# Reshaping a minibinder against MORN repeat-containing protein 2

The target was MORN repeat-containing protein 2, or possibly one domain of it. The site ran across its β-strands and their connecting loops, a surface of aromatic and aliphatic side chains interspersed with charged ones.

Target sequence: MNCVFQLFLLFSTEGECSRLASGVIMRSGTGKHTSENGIVYTGEWHEDKMHGTGTLQLPSGALYEGEFKDNMYHGTGTYTFPDGSTYKGHFHKNRLEGEGAFTNMQGLVWTGEFHGKAALGLKMQHNI

Starting minibinder, 82 residues: QEEEEEESEVEAAFKKYLEDKEELKLFGILQQAQKFLEKNGGLDKEYRLRKISESEVPPAEENPDSKVLTDNDGDYYLLEPV

Co-folded model of the target and the binder:
Amino acid sequence: MNCVFQLFLLFSTEGECSRLASGVIMRSGTGKHTSENGIVYTGEWHEDKMHGTGTLQLPSGALYEGEFKDNMYHGTGTYTFPDGSTYKGHFHKNRLEGEGAFTNMQGLVWTGEFHGKAALGLKMQHNI
Amino acid sequence: QEEEEEESEVEAAFKKYLEDKEELKLFGILQQAQKFLEKNGGLDKEYRLRKISESEVPPAEENPDSKVLTDNDGDYYLLEPV
């Protein structure tokens, strides 16, 4: 079943929905949500939360492509920064967590194990 | 009223995405680290990077292979060889 919601031009959402036994309608399956602050999510939903594979486009030009859980970056994903640099790796509750690689605009790659604001095993090499 | 609650929960998550810039700060620090290593050597070594408090900043550089880096918010980071 498909749903379209718009609240006073503050946000819009459209996509697949499911109806619970109680009669409550929830976003479930593939959908698109455009937020009040200009963020656009396209991807999977579960019980009205971003959950599964999706993309999140920020107004800054940043882009996340990957897994979500409970409205948060989670699992494997790629974060593309406005300047075109990228991080590919793991996320937990919106934070860097686990093995990953950061490629800057010059093509230099930092690999390592990331934990929020810390990193271990950092090595710099040219993108291969 | 549930529409307002659900809208508020999802919209609150999106506002957090705009305010959460910790990953951007770390990667800016890596750019500083790259510039340091290009000038001073050590591009072939393995490093660790950790946030440190101002009280943990060494009075002067005691190890030429390590570097204290800063972000725009005044936080300190230590890059050191493993």

The binder met this surface mainly with its first two helices, a loop and its first strand. Each design added substitutions to the best design so far and was compared with it. All structures and binding effects here are model predictions, not experimental findings.

## Design 1

Together, p.Leu30Ala and p.Glu46Arg were predicted to be very unfavorable for binding. Binder Leu30 had nestled among target Phe102, Trp110 and Leu122, while binder Glu46 formed a salt bridge with target Lys123. No reliable complex emerged. Lost hydrophobic bulk and a reversed charge were both plausible causes.

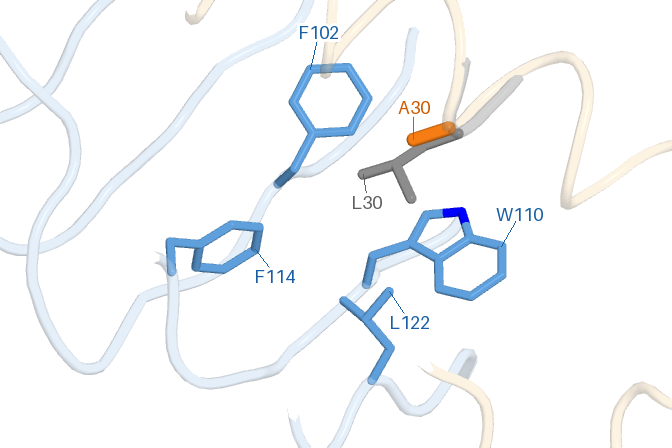
The p.Leu30Ala substitution on the earlier pose, with the old side chain gray, the new one orange, and target Phe102, Trp110 and Leu122 blue. Only one of the repeated predictions is pictured each time, with dashes for its possible hydrogen bonds; the discussion ignores those that don't recur across predictions.

## Design 2

According to the prediction, p.Glu23Val and p.Phe27Asn made the binder better at holding the target. Binder Glu23 had touched target Leu96, whereas valine met target Tyr79 and Phe81, probably welcome neighbors for a nonpolar side chain. Binder Asn27 gave up the old ring's contacts with target Tyr87 and Leu96, kept Phe81 and Phe102, and hydrogen-bonded to Asp83. Both substitutions were carried forward, their contributions unresolved.

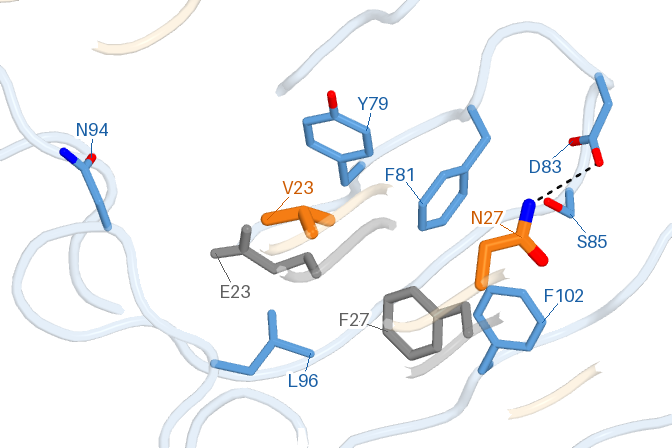
The p.Phe27Asn and p.Glu23Val substitutions with target Tyr79, Phe81, Asp83 and Phe102.

## Design 3

In the model, p.Leu49Met and p.Tyr77Asp rendered the binder far less sticky toward the target. Binder Leu49 had lain against target Ala118 and paired backbones with Ala119, and binder Tyr77 had leaned on target Lys117. Aspartate might seem a natural partner for that lysine, but the binder could not be placed reliably, so no new contacts explained the result.

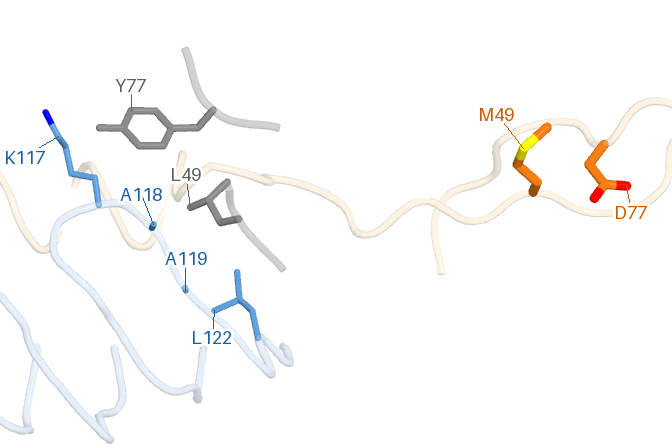
The p.Leu49Met and p.Tyr77Asp substitutions on the earlier pose, with target Lys117, Ala118 and Ala119.

## Design 4

The pair p.Glu3Leu and p.Tyr17Phe improved predicted binding. Binder Leu3 reached target Phe5, where glutamate had lacked a steady partner. Binder Tyr17 had hydrogen-bonded to target Asn94 and the Asn71 backbone. Phenylalanine lost those bonds but kept target Leu56 and Tyr73 and added Met50, Phe68 and Met72, suggesting a better fit in this hydrophobic patch. Binder Glu7 also gained a salt bridge to target Arg27. Both substitutions joined the best design so far.

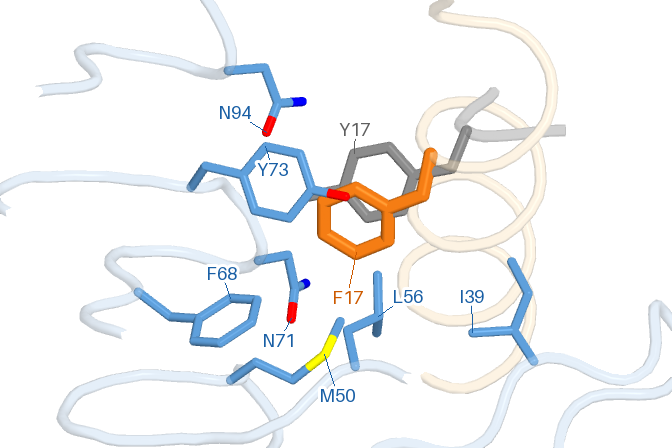
The p.Tyr17Phe substitution with target Met50, Leu56, Phe68 and Tyr73.

## Design 5

Combining p.Asn27Tyr with p.Leu79Phe was roughly neutral for predicted binding. Binder Tyr27 retained target Phe81 and Phe102 and hydrogen-bonded to Ser85. Binder Leu79 had only grazed target Leu122, whereas phenylalanine engaged both it and Trp110. Binder Val23, however, lost target Tyr87 and Phe102, perhaps offsetting those gains. Neither substitution was kept.

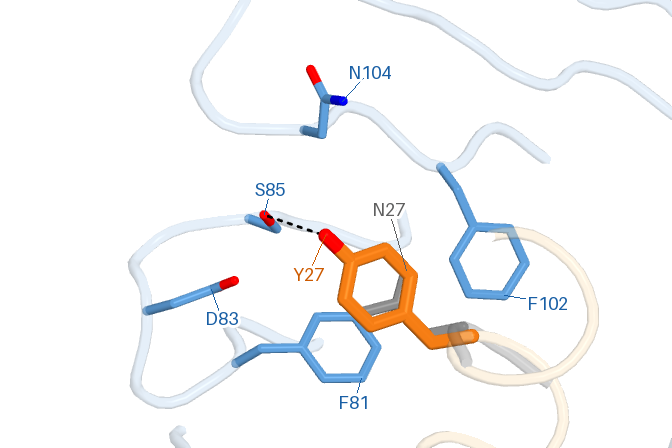
The p.Asn27Tyr substitution with target Phe81, Ser85 and Phe102.

## Design 6

With p.Asn27Tyr and p.Lys45Pro, the binder was predicted to be far worse at holding the target. Binder Tyr27 kept its aromatic neighbors and hydrogen-bonded to target Asp83, but binder Glu22 lost target Arg95 and its bond to the Leu96 backbone. Binder position 45 only skimmed the target before and after, so any cost of proline may have come from constraining the loop.

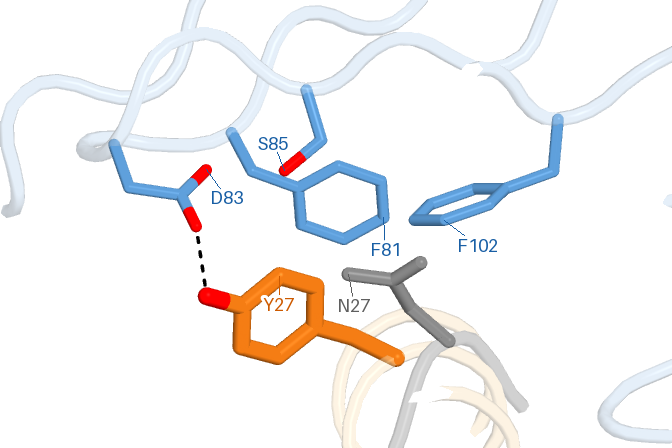
The p.Asn27Tyr substitution with target Phe81, Asp83 and Phe102.

## Design 7

Introducing p.Leu26Met and p.Asn27Tyr left the modelled binder less sticky. Binder Met26 preserved leucine's contacts with target Phe102, Phe114 and Lys117 and added Leu96, while binder Tyr27 again bonded to target Asp83. Losses elsewhere may have mattered more: binder Glu9 no longer bridged to target Lys49, and binder Glu22 let go of target Arg95.

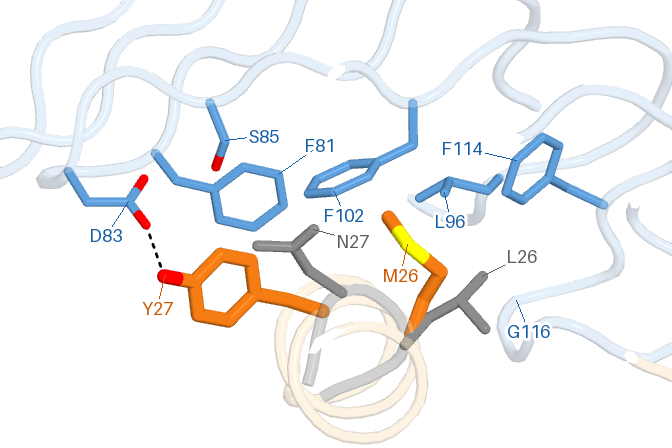
The p.Leu26Met and p.Asn27Tyr substitutions with target Asp83, Leu96, Phe102 and Phe114.

## Design 8

The substitutions p.Asn27Tyr and p.Gln34Asp weakened predicted binding. Binder Tyr27 once more found target Asp83. Binder Asp34 kept glutamine's hydrogen bond to target Asn104 and added one to Trp110, but no longer covered Leu108 and Met124. The new polar bonds apparently did not repay the lost packing, which included binder Phe17 against target Phe68.

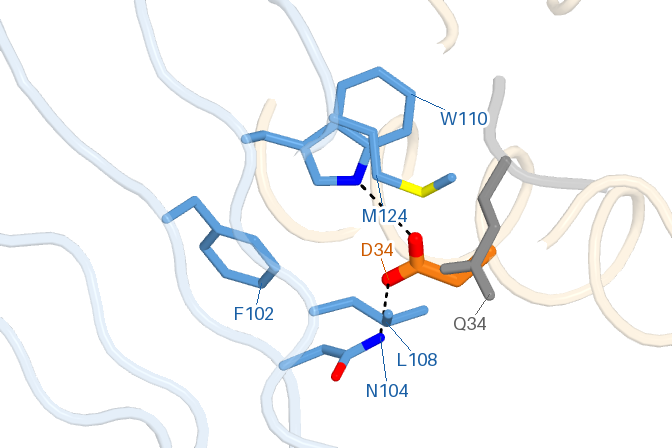
The p.Gln34Asp substitution with target Asn104, Leu108, Trp110 and Met124.

## Design 9

Together, p.Leu18Glu and p.Leu49Ile were computed to be unfavorable for binding. Binder Leu18 had rested against target Asn37, Ile39 and Pro59, a partly nonpolar patch that glutamate hardly reached and probably suited less. Binder Ile49 kept the backbone bond to target Ala119, while its side chain moved from that residue to Leu122. Either change could have contributed.

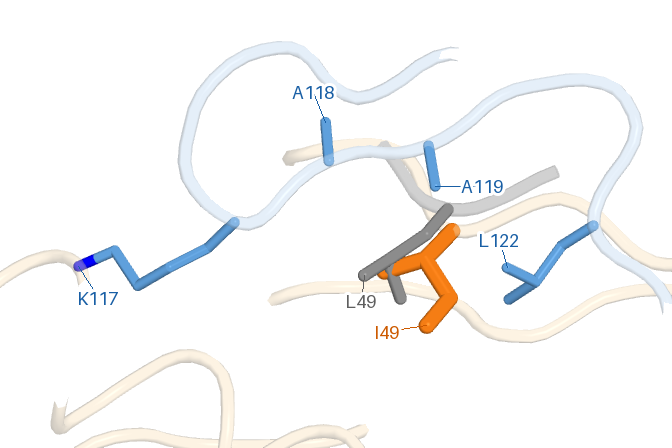
The p.Leu49Ile substitution with target Ala119 and Leu122.

## Design 10

According to the prediction, p.Glu2Asn and p.Asn27Tyr made the binder worse at holding the target. Binder position 2 stayed against target Val24, and binder Tyr27 added its bond to target Asp83. Meanwhile, binder Glu22 lost its bond to the target Leu96 backbone and binder Val23 lost target Tyr87, hinting that the larger ring unsettled the start of the second helix.

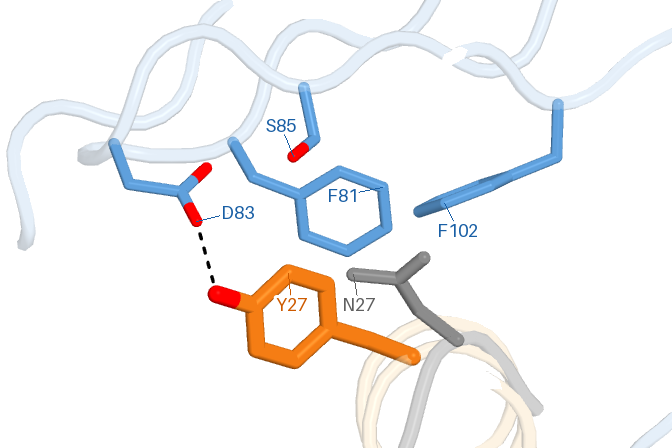
The p.Asn27Tyr substitution with target Phe81, Asp83, Ser85 and Phe102.

## Design 11

In the model, p.Leu30Glu and p.Lys45Tyr rendered the binder far less sticky, with no dependable bound arrangement. Binder Lys45 had been peripheral, whereas binder Leu30 had sat among target Phe102, Trp110 and Leu122. Burying a carboxylate there would be costly, making it the likelier cause, although it was not tested alone.

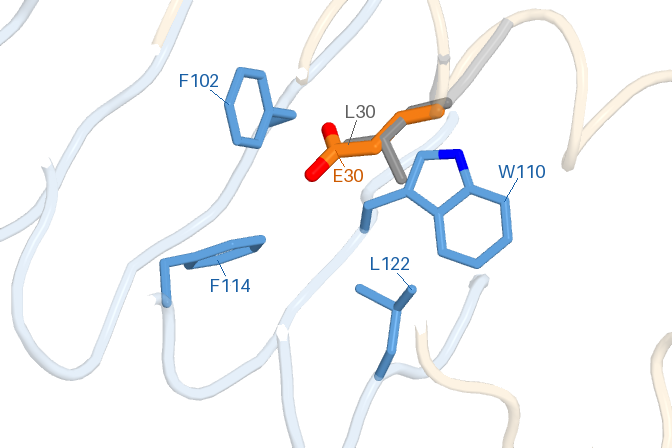
The p.Leu30Glu substitution on the earlier pose, with target Phe102, Trp110 and Leu122.

## Design 12

The reversion p.Phe17Tyr, paired with p.Arg48Ala, greatly weakened predicted binding. Binder residue 17 left the patch around target Met50, Leu56 and Phe68 and contacted Asn94 instead, consistent with a hydroxyl being hard to accommodate there. Binder Ala48 also retained little of arginine's contact with target Leu120, so the loss could not be assigned to tyrosine alone.

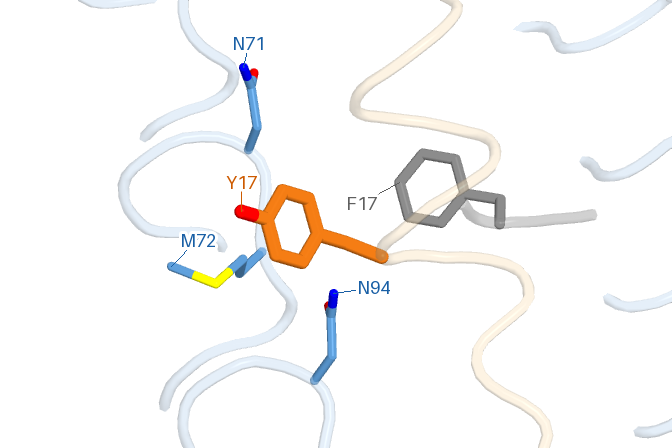
The p.Phe17Tyr substitution with target Asn71, Met72 and Asn94, the old binder overlaid on the new pose.

## Design 13

Combining p.Glu9Gln with p.Leu26Glu was unfavorable for predicted binding. Neutral Gln9 on the binder lost the salt bridge to target Lys49. Binder residue 26 left target Phe102, Phe114 and Lys117 for Pro82, and the binder as a whole sat differently, possibly because the aromatic patch tolerated a charge poorly.

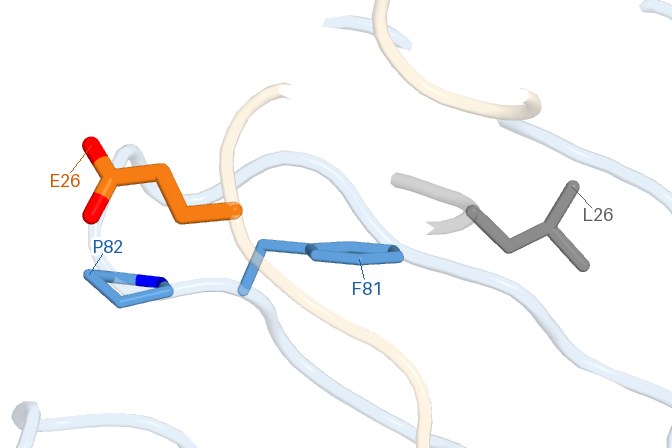
The p.Leu26Glu substitution with target Phe81 and Pro82, the old binder overlaid on the new pose.

## Design 14

With p.Glu11Arg and p.Phe14Trp, the binder was predicted to hold the target far less well. Binder Arg11 turned a like-charge encounter with target Glu36 into a salt bridge, but forfeited the hydrogen bond to target His33 and contact with Ser35. Binder Trp14, though larger than phenylalanine, lost target Ser35 and Leu56. Better charge pairing apparently could not make up for a poorer fit.

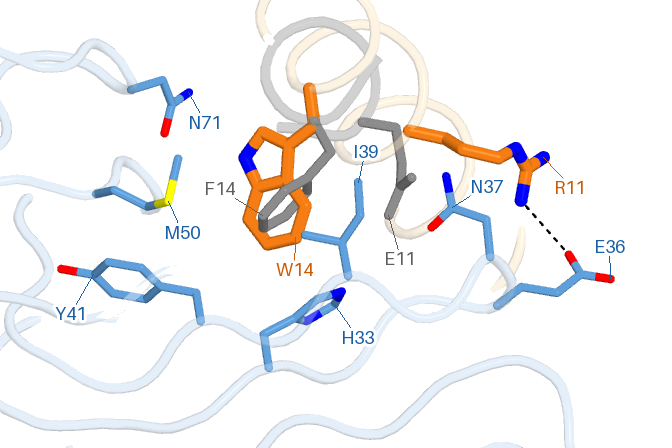
The p.Phe14Trp and p.Glu11Arg substitutions with target His33, Glu36, Ile39, Tyr41 and Met50.

## Design 15

Introducing p.Glu11Ala and p.Gln34Ile left the modelled binder much less sticky. Binder Ala11 lost target His33 and Ser35 and found no steady replacement. Binder Ile34 met target Phe102 and Trp110 in place of Asn104, Leu108 and Met124. Each substitution removed hydrogen bonding, which the new hydrophobic contacts seemingly failed to offset.

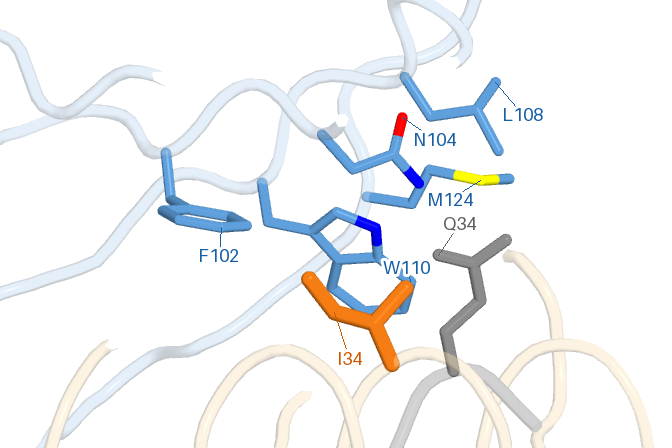
The p.Gln34Ile substitution with target Phe102, Asn104, Leu108, Trp110 and Met124.

## Design 16

The pair p.Tyr77Gln and p.Leu79Ile weakened predicted binding. Binder Tyr77 had both hydrogen-bonded to and lain against target Lys117, whereas glutamine offered only a bond to its backbone. Binder residue 79 traded a glancing touch on target Leu122 for contact with Trp110, and binder Leu30 lost target Leu122. Thinner packing may explain the decline.

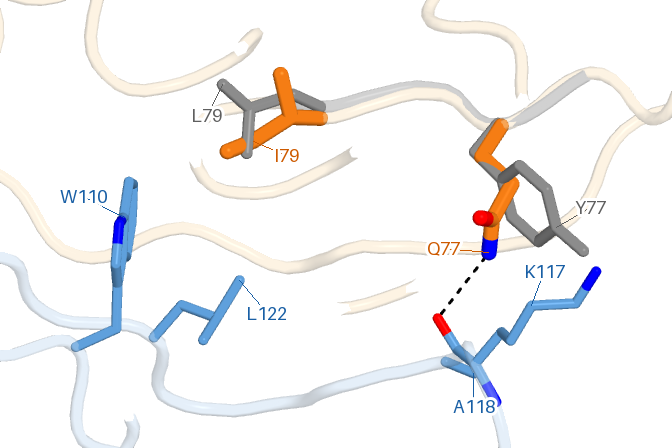
The p.Tyr77Gln and p.Leu79Ile substitutions with target Trp110, Lys117 and Leu122.

## Design 17

Together, p.Glu2Leu and p.Val10Asp were predicted to be unfavorable for binding. Binder Leu2 lost touch with target Val24. Binder Asp10 exchanged valine's packing against target His33 and Trp45 for a salt bridge with Arg27. Binder Glu7 lost its own bridge to that arginine, so the new pairing may merely have displaced an existing one.

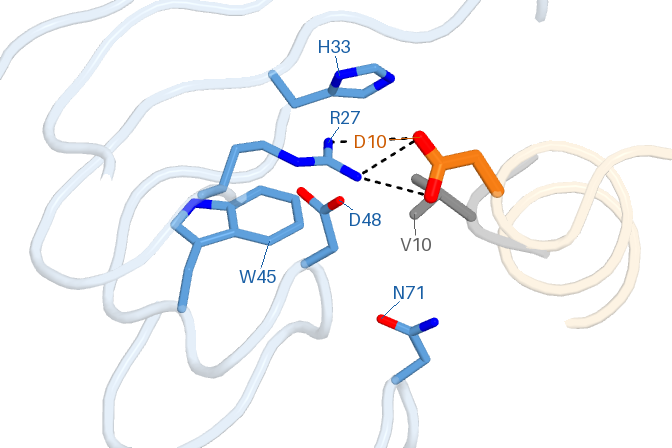
The p.Val10Asp substitution with target Arg27, His33 and Trp45.

## The overall best and what the target favors

Design 4 was the overall best, carrying p.Glu3Leu, p.Tyr17Phe, p.Glu23Val and p.Phe27Asn. It was predicted to bind far better than the starting design, with a confidently modelled interface.

Final sequence: QELEEEESEVEAAFKKFLEDKEVLKLNGILQQAQKFLEKNGGLDKEYRLRKISESEVPPAEENPDSKVLTDNDGDYYLLEPV

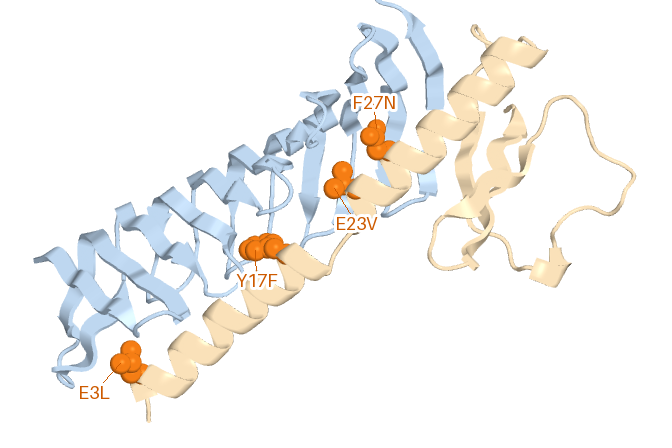
The whole final complex, with the target pale blue, the binder pale orange and side chains differing from the start as orange spheres.

Because substitutions came in pairs, preferences at single positions remain inferences. On the binder's first helix, the predictions favored phenylalanines at 14 and 17 against the patch around target Met50 and Leu56, flanked by aliphatic side chains at binder positions 3, 10 and 18. On the second helix, they favored valine at 23 and leucines at 26 and 30, facing target Phe81, Phe102, Trp110 and Phe114. Compact, polar asparagine suited binder position 27, where no design with tyrosine brought a gain.

Around that core, the predictions favored specific polar partners: binder Glu7, Glu9, Glu11, Glu22 and Gln34 with target Arg27, Lys49, His33, Arg95 and Asn104, respectively. They also favored keeping binder Tyr77 against target Lys117, and the binder strand at 47–49 paired with the target backbone at Ala119, Gly121 and Leu122.

The predictions disfavored designs that put acids at binder positions 10, 18, 26, 30 or 77, trimmed positions 11, 30 or 48 to alanine, enlarged Phe14, or placed proline at 45. A new hydrogen bond or salt bridge was no assurance of better predicted binding when existing packing was lost along the way.